Minibinder variants against the ASP external chaperone

The target is the ASP external chaperone of Aeromonas sobria.

Target sequence: QESVTMDGKQYSTIEVNGQTYLIPDNGSKKRVARSLDSKVPQQTLRRGDVLMQGAASPELTVSGTLLVEADDASAKALATRHGLNFKQSSGGIALLEAKPGTDLNAIATKLKSEGVNVQIELSGAEQQPK

Starting binder: SREARVARRKRYIYDNLPKILFLMGKKEVNLEAKRAYMLAMEYLETGEADVWYDFMYYFNAAVDKYEALLAQ

Computed backbone of the complex, before any changes:
Amino acid sequence: QESVTMDGKQYSTIEVNGQTYLIPDNGSKKRVARSLDSKVPQQTLRRGDVLMQGAASPELTVSGTLLVEADDASAKALATRHGLNFKQSSGGIALLEAKPGTDLNAIATKLKSEGVNVQIELSGAEQQPK
Amino acid sequence: SREARVARRKRYIYDNLPKILFLMGKKEVNLEAKRAYMLAMEYLETGEADVWYDFMYYFNAAVDKYEALLAQ
């Protein structure tokens, strides 16, 4: 949506789980200049999309899974109602998989509007432990 | 060696289980902490590096968010 400049390079950004991430440079997102009261189309967040926490940070990949605070029965009901695939649950958290192409931000927002504690799962790159 | 690295990582998980369990009880970070716990248990079983990296991501996310909330 917005852009930010880091290390002299401008990046598009997207909000995921209430945090701002950088999108690796694909080069083409421009604001509509002005004349009409139209909106720039919202970016979608899809399975396989790549994000960075900062320009020098390792890349994160959107796994396509939603993490929800729910027991087994509630999670299965949520999965059915929202067209998600129940993967597993343990300890009060469930993993619900979205179909490829699903806008994960949109479905997370819908779940939040229903009072569900939810996050979009991100998979990390290799980090060097000490 | 790989075996030594796996052993150190498992030790790290055991050393930090009390903190993970504590964070699981904090609503503001409970998803991150609970996901970290699931990944920690999977790592204890499998020793797979990708599971470790995802565990560290969620554990650090839980700790960092909680500490930022305390600083408000």

Every structure and binding outcome here is a computed prediction, and none has been measured.

The first candidate mutates binder Glu32 to Ser. The glutamate rests against the target's Gln119 and hydrogen-bonds to it. This is a far poorer predicted binder than the starting design, which remains the incumbent. No reliable pose emerges, perhaps because serine is too short to reach Gln119.

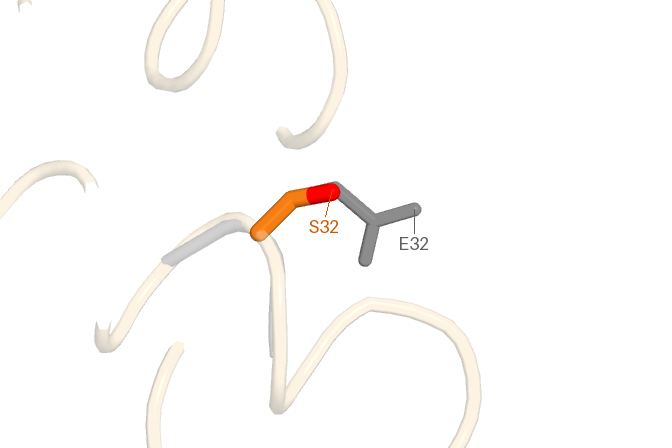
Glu32 to Ser, overlaid; in close-ups, old side chains are gray, new ones orange and any target residues blue. Here and below, any dashes link polar atoms that lie close in one sampled model; some don't hold up in repeat predictions, and the text doesn't count them.

The next candidate pairs Glu32 to Tyr with Arg35 to Gln. The arginine, on the binder's second helix like Glu32, lies across target Leu67 and Leu95 and forms a salt bridge with Glu121. The modelled interface deteriorates sharply, leaving no dependable pose. Either mutation could be responsible.

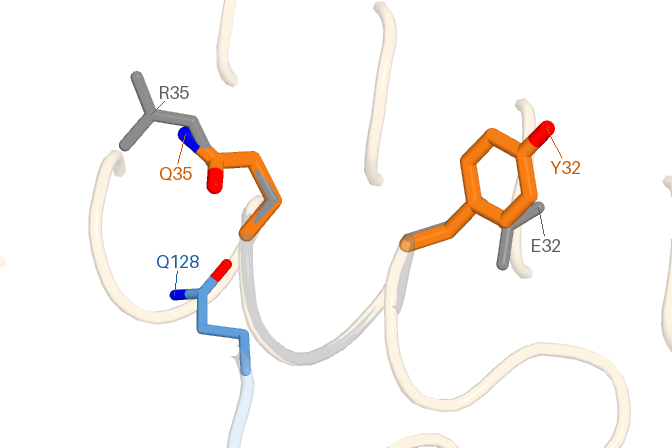
Glu32 to Tyr and Arg35 to Gln, overlaid, with target Gln128.

Arg35 to Leu alone puts a purely hydrophobic side chain where arginine meets those leucines and Glu121. The candidate is predicted to bind far worse and cannot be placed with confidence. Hydrophobicity seems insufficient without arginine's reach and positive charge.

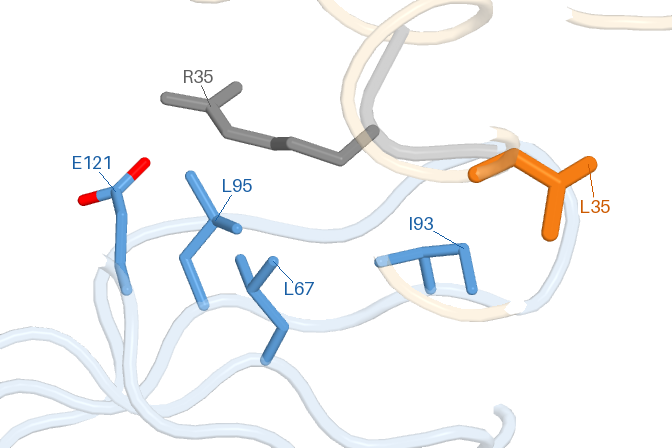
Arg35 to Leu, with target Leu67, Ile93, Leu95 and Glu121.

Leu31 to Ile comes together with Tyr53 to Asp. Leu31 nestles among target Val68, Glu69, Ile93 and Asn117 through Gln119, while Tyr53, on the third helix, touches and hydrogen-bonds to target Glu126. The result is a poorer predicted binder. Its pose changes, with Ile31 against target Ser90 and Asp53 lacking a stable partner, and the two effects cannot be separated here.

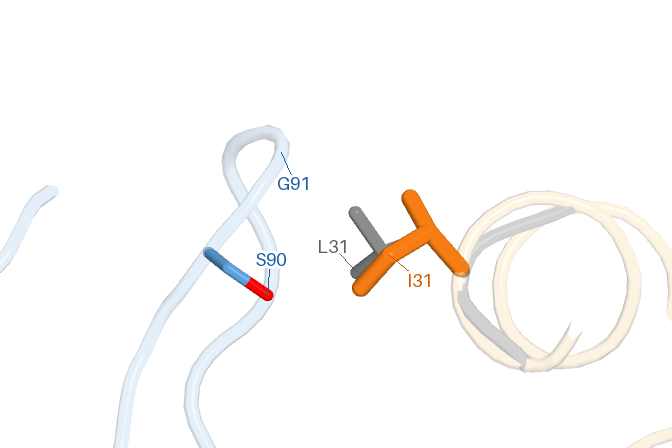
Leu31 to Ile, overlaid, with target Ser90 and Gly91.

Another candidate combines Tyr53 to Gln, beside target Glu126, with Tyr58 to Asn. Tyr58 leans on target Leu67 and Glu121 and hydrogen-bonds to the Leu122 backbone. Predicted binding is far worse, with no trustworthy pose. Asparagine may be unable to span the same contacts, though either mutation could contribute.

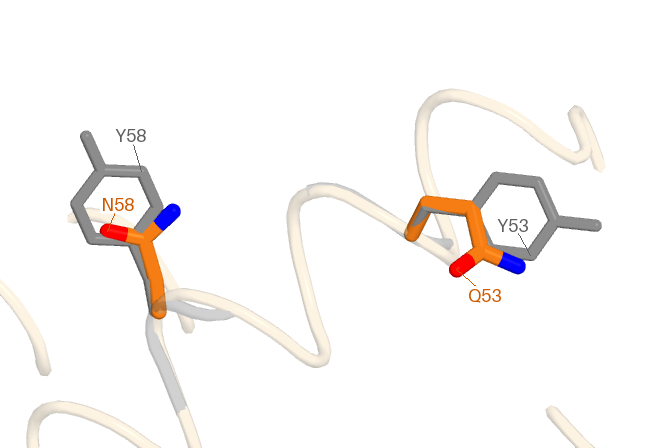
Tyr53 to Gln and Tyr58 to Asn, overlaid.

Tyr53 to Asp alone replaces the ring at target Glu126 with a short acid. Predicted binding is about the same, and the incumbent stays. Asp53 touches target Ala125. Elsewhere, binder Lys34 gains a hydrogen bond while Asn30 and Tyr57 each lose one. The ring at 53 appears dispensable.

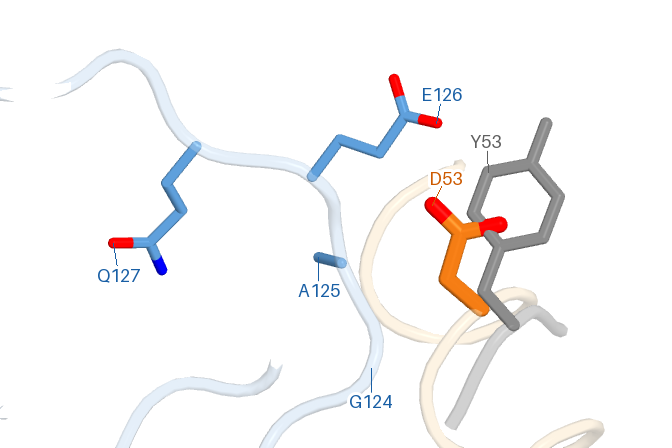
Tyr53 to Asp, with target Gly124 through Gln127.

Next come Asn30 to Lys and Asp50 to Gln. Asn30 hydrogen-bonds to target Glu69 and Asn117, whereas Asp50 has no consistent contact. The modelled interface improves, and both mutations enter the incumbent. Lys30 forms a salt bridge with Glu69, replacing the one from binder Lys34, and Gln50 hydrogen-bonds to target Ser123 and the Gly124 backbone. Both could help, but neither is tested alone.

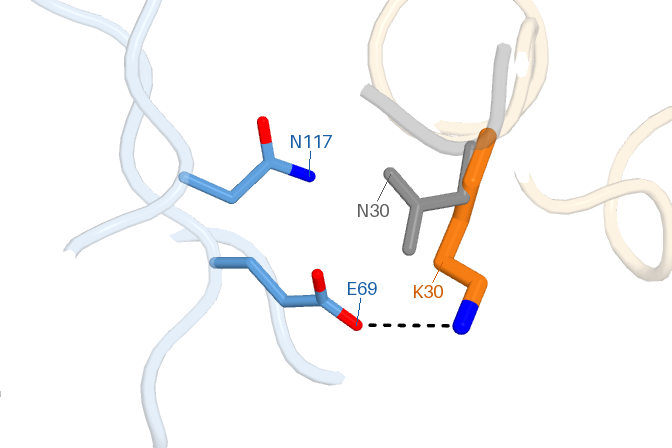
Asn30 to Lys, with target Glu69 and Asn117.

On this background, Leu31 to Ile changes the residue touching target Glu69, Ile93 and Asn117 through Gln119. The candidate is a better predicted binder and becomes the incumbent. Ile31 keeps Asn117 through Gln119 and trades the others for Leu67. Its branching may fit these strands better, although its earlier showing alongside Asp53 suggests that the benefit depends on context.

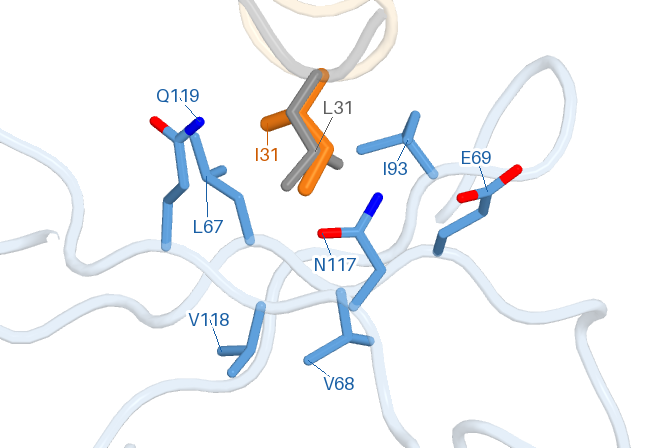
Leu31 to Ile, with target Leu67 through Glu69, Ile93 and Asn117 through Gln119.

Asp54 to Asn neutralizes a side chain that hydrogen-bonds to target Ser123 and the Gly124 backbone. The modelled interface holds about level, and the mutation is not kept. Asn54 still touches Ser123 and bonds to Gly124, though both it and binder Gln50 lack the bond to Ser123. The charge seems unnecessary.

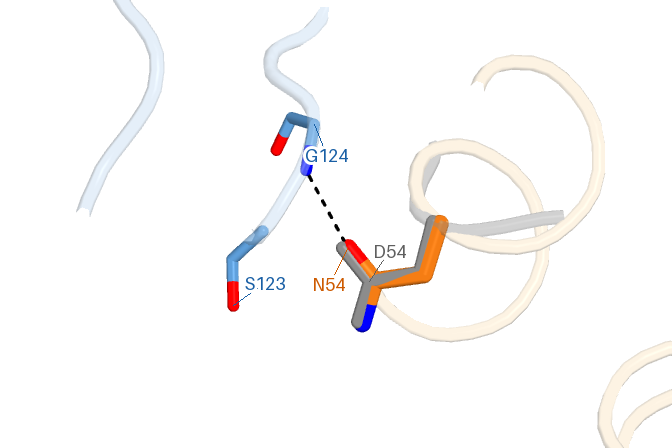
Asp54 to Asn, with target Ser123 and Gly124.

Asp54 to Gln puts a longer amide at the same Ser123 and Gly124 contacts. This candidate is predicted to bind far worse. Gln54 bonds to target Glu121 instead, binder Gln50 loses its hydrogen bonds, and binder Tyr12 meets the end of the target chain. The extra length probably nudges the helix out of position.

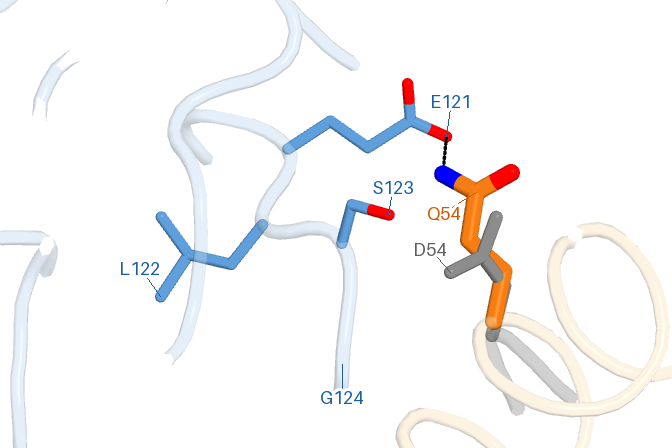
Asp54 to Gln, with target Glu121 through Gly124.

Tyr53 to Asn shrinks a residue now lying along target Gly124, Ala125 and Glu126. Predicted binding is essentially unchanged, so tyrosine stays. Asparagine touches the same stretch, again suggesting that this loop does not need an aromatic partner here.

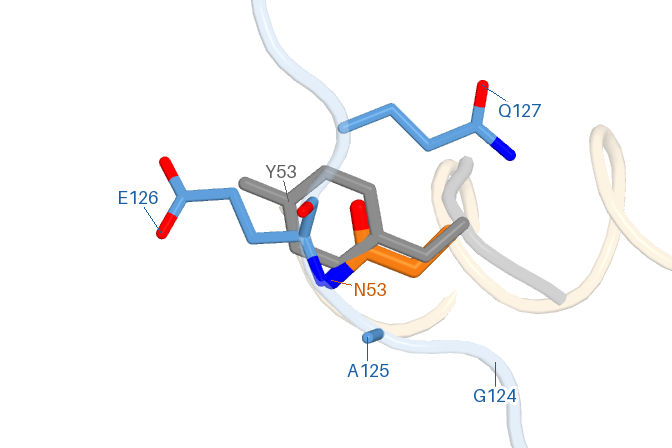
Tyr53 to Asn, with target Gly124 through Gln127.

Asp54 to Ser shortens the side chain bonded to target Ser123 and Gly124. The modelled interface deteriorates. Ser54 keeps the Gly124 bond but loses all contact with Ser123. Since asparagine retains some contact there and is tolerated, serine is probably too small.

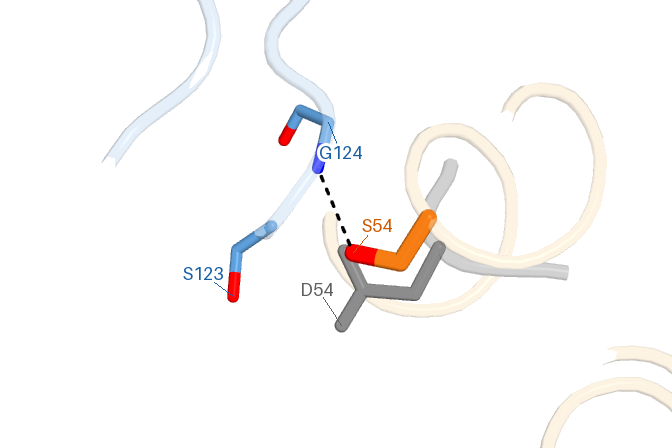
Asp54 to Ser, with target Ser123 and Gly124.

Ile31 to Tyr introduces a ring where isoleucine meets target Leu67 and Asn117 through Gln119. A far poorer predicted binder results, with no reliable pose. The site likely lacks room for tyrosine.

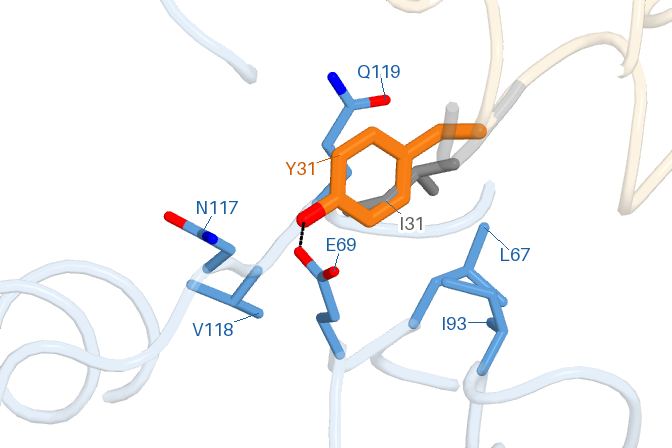
Ile31 to Tyr, with target Leu67, Glu69, Ile93 and Asn117 through Gln119.

Tyr53 to Lys is paired with Tyr58 to Leu. The first tyrosine lines target Gly124 through Glu126, and the second contacts Leu67, Glu121 and the Leu122 backbone. The candidate is predicted to bind worse. Lys53 keeps the loop contacts and adds a salt bridge with Glu126, but Leu58 makes no lasting contact. Given the tolerance at 53, losing Tyr58 is the likelier cause.

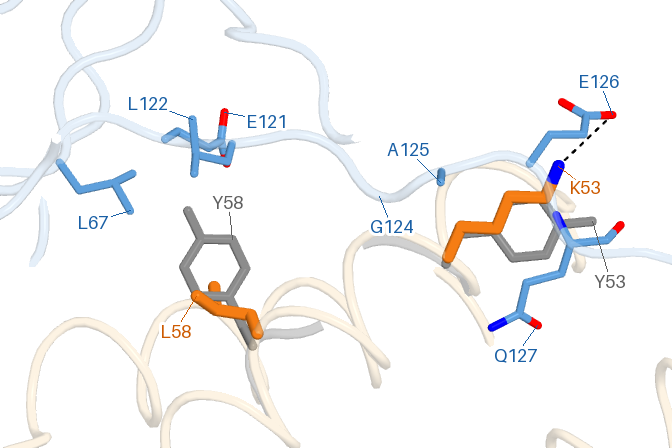
Tyr53 to Lys and Tyr58 to Leu, with target Leu67, Glu121, Leu122 and Glu126.

Ile31 to Gly removes the side chain resting on target Leu67 and Asn117 through Gln119. The modelled interface deteriorates severely, and the binder's placement is uncertain. Glycine presumably leaves a gap and may also loosen the helix.

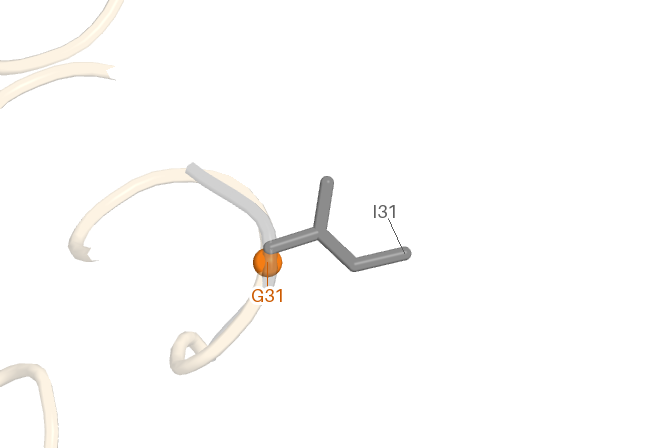
Ile31 to Gly, overlaid.

Asp54 to Tyr sets an aromatic residue where aspartate bonds to target Ser123 and Gly124. It gives a far poorer predicted binder, without a dependable pose. As with glutamine, the side chain is probably too long for this close approach to the loop.

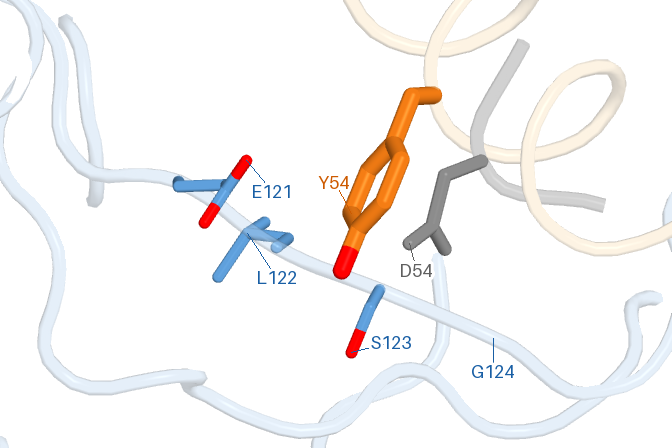
Asp54 to Tyr, with target Glu121 through Gly124.

Ile31 to Gln and Tyr53 to Gln alter the contacts around target Val118 and Ala125, respectively. This candidate is predicted to bind far worse, and no convincing pose appears. A polar amide at the hydrophobic position 31 is the likelier cause, though it is not isolated.

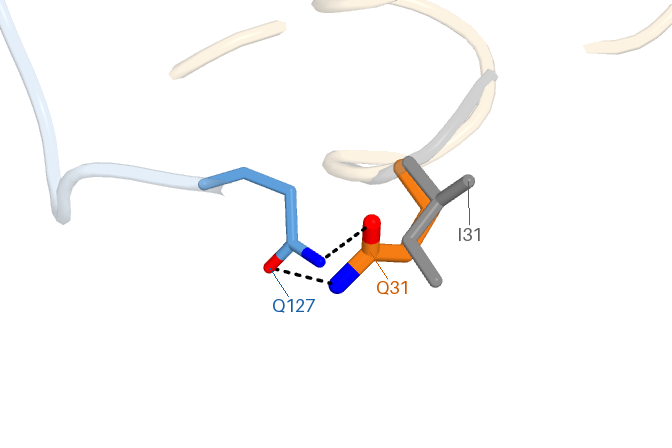
Ile31 to Gln, overlaid, with target Gln127.

Lys34 to Gln changes a residue that touches target Gly91 and Ile93 and hydrogen-bonds to the Gly91 backbone. The candidate is predicted to bind better and becomes the incumbent. Gln34 still touches both residues and now hydrogen-bonds to the side chain and backbone of target Ser90. With binder Lys30 already pairing with Glu69, a neutral amide that both donates and accepts hydrogen bonds may suit this spot better.

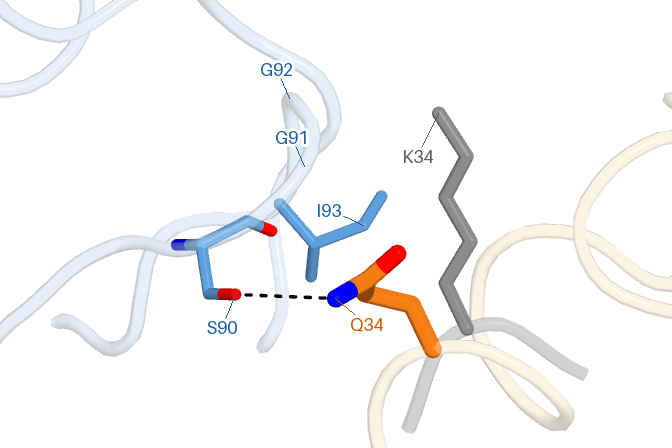
Lys34 to Gln, with target Ser90 through Ile93.

The best design overall carries Asn30 to Lys, Leu31 to Ile, Lys34 to Gln and Asp50 to Gln. It is a far better predicted binder than the start, with a confidently modelled interface.

Final binder: SREARVARRKRYIYDNLPKILFLMGKKEVKIEAQRAYMLAMEYLETGEAQVWYDFMYYFNAAVDKYEALLAQ

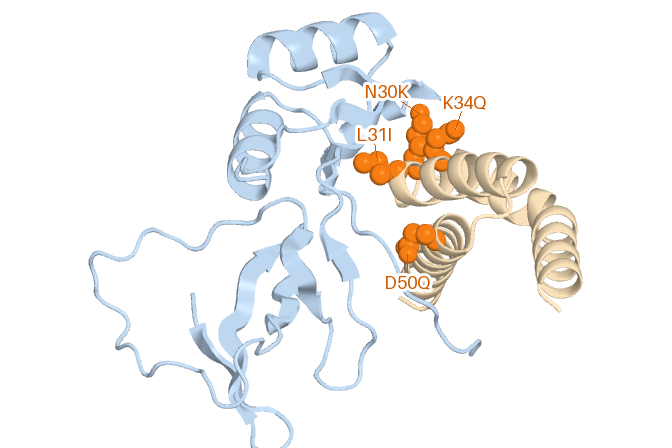
The final complex, with the target pale blue, the binder pale orange and mutated side chains as orange spheres.

On the binder's second helix, the predictions favor a medium-sized hydrophobic residue at 31, preferably isoleucine in this background, with Glu32 bonding to target Gln119 and Arg35 crossing Leu67 and Leu95 to reach Glu121. They also favor Gln34 at target Ser90, and the jointly introduced Lys30 and Gln50 at target Glu69 and Ser123. On the third helix, they favor aspartate or asparagine at 54 and probably tyrosine at 58, while 53 accepts smaller polar residues. Binder Met38 and Tyr57 add hydrophobic contacts but are never varied. The changes to avoid are glycine, tyrosine and probably glutamine at 31, serine at 32, leucine at 35, and side chains longer or shorter than aspartate at 54.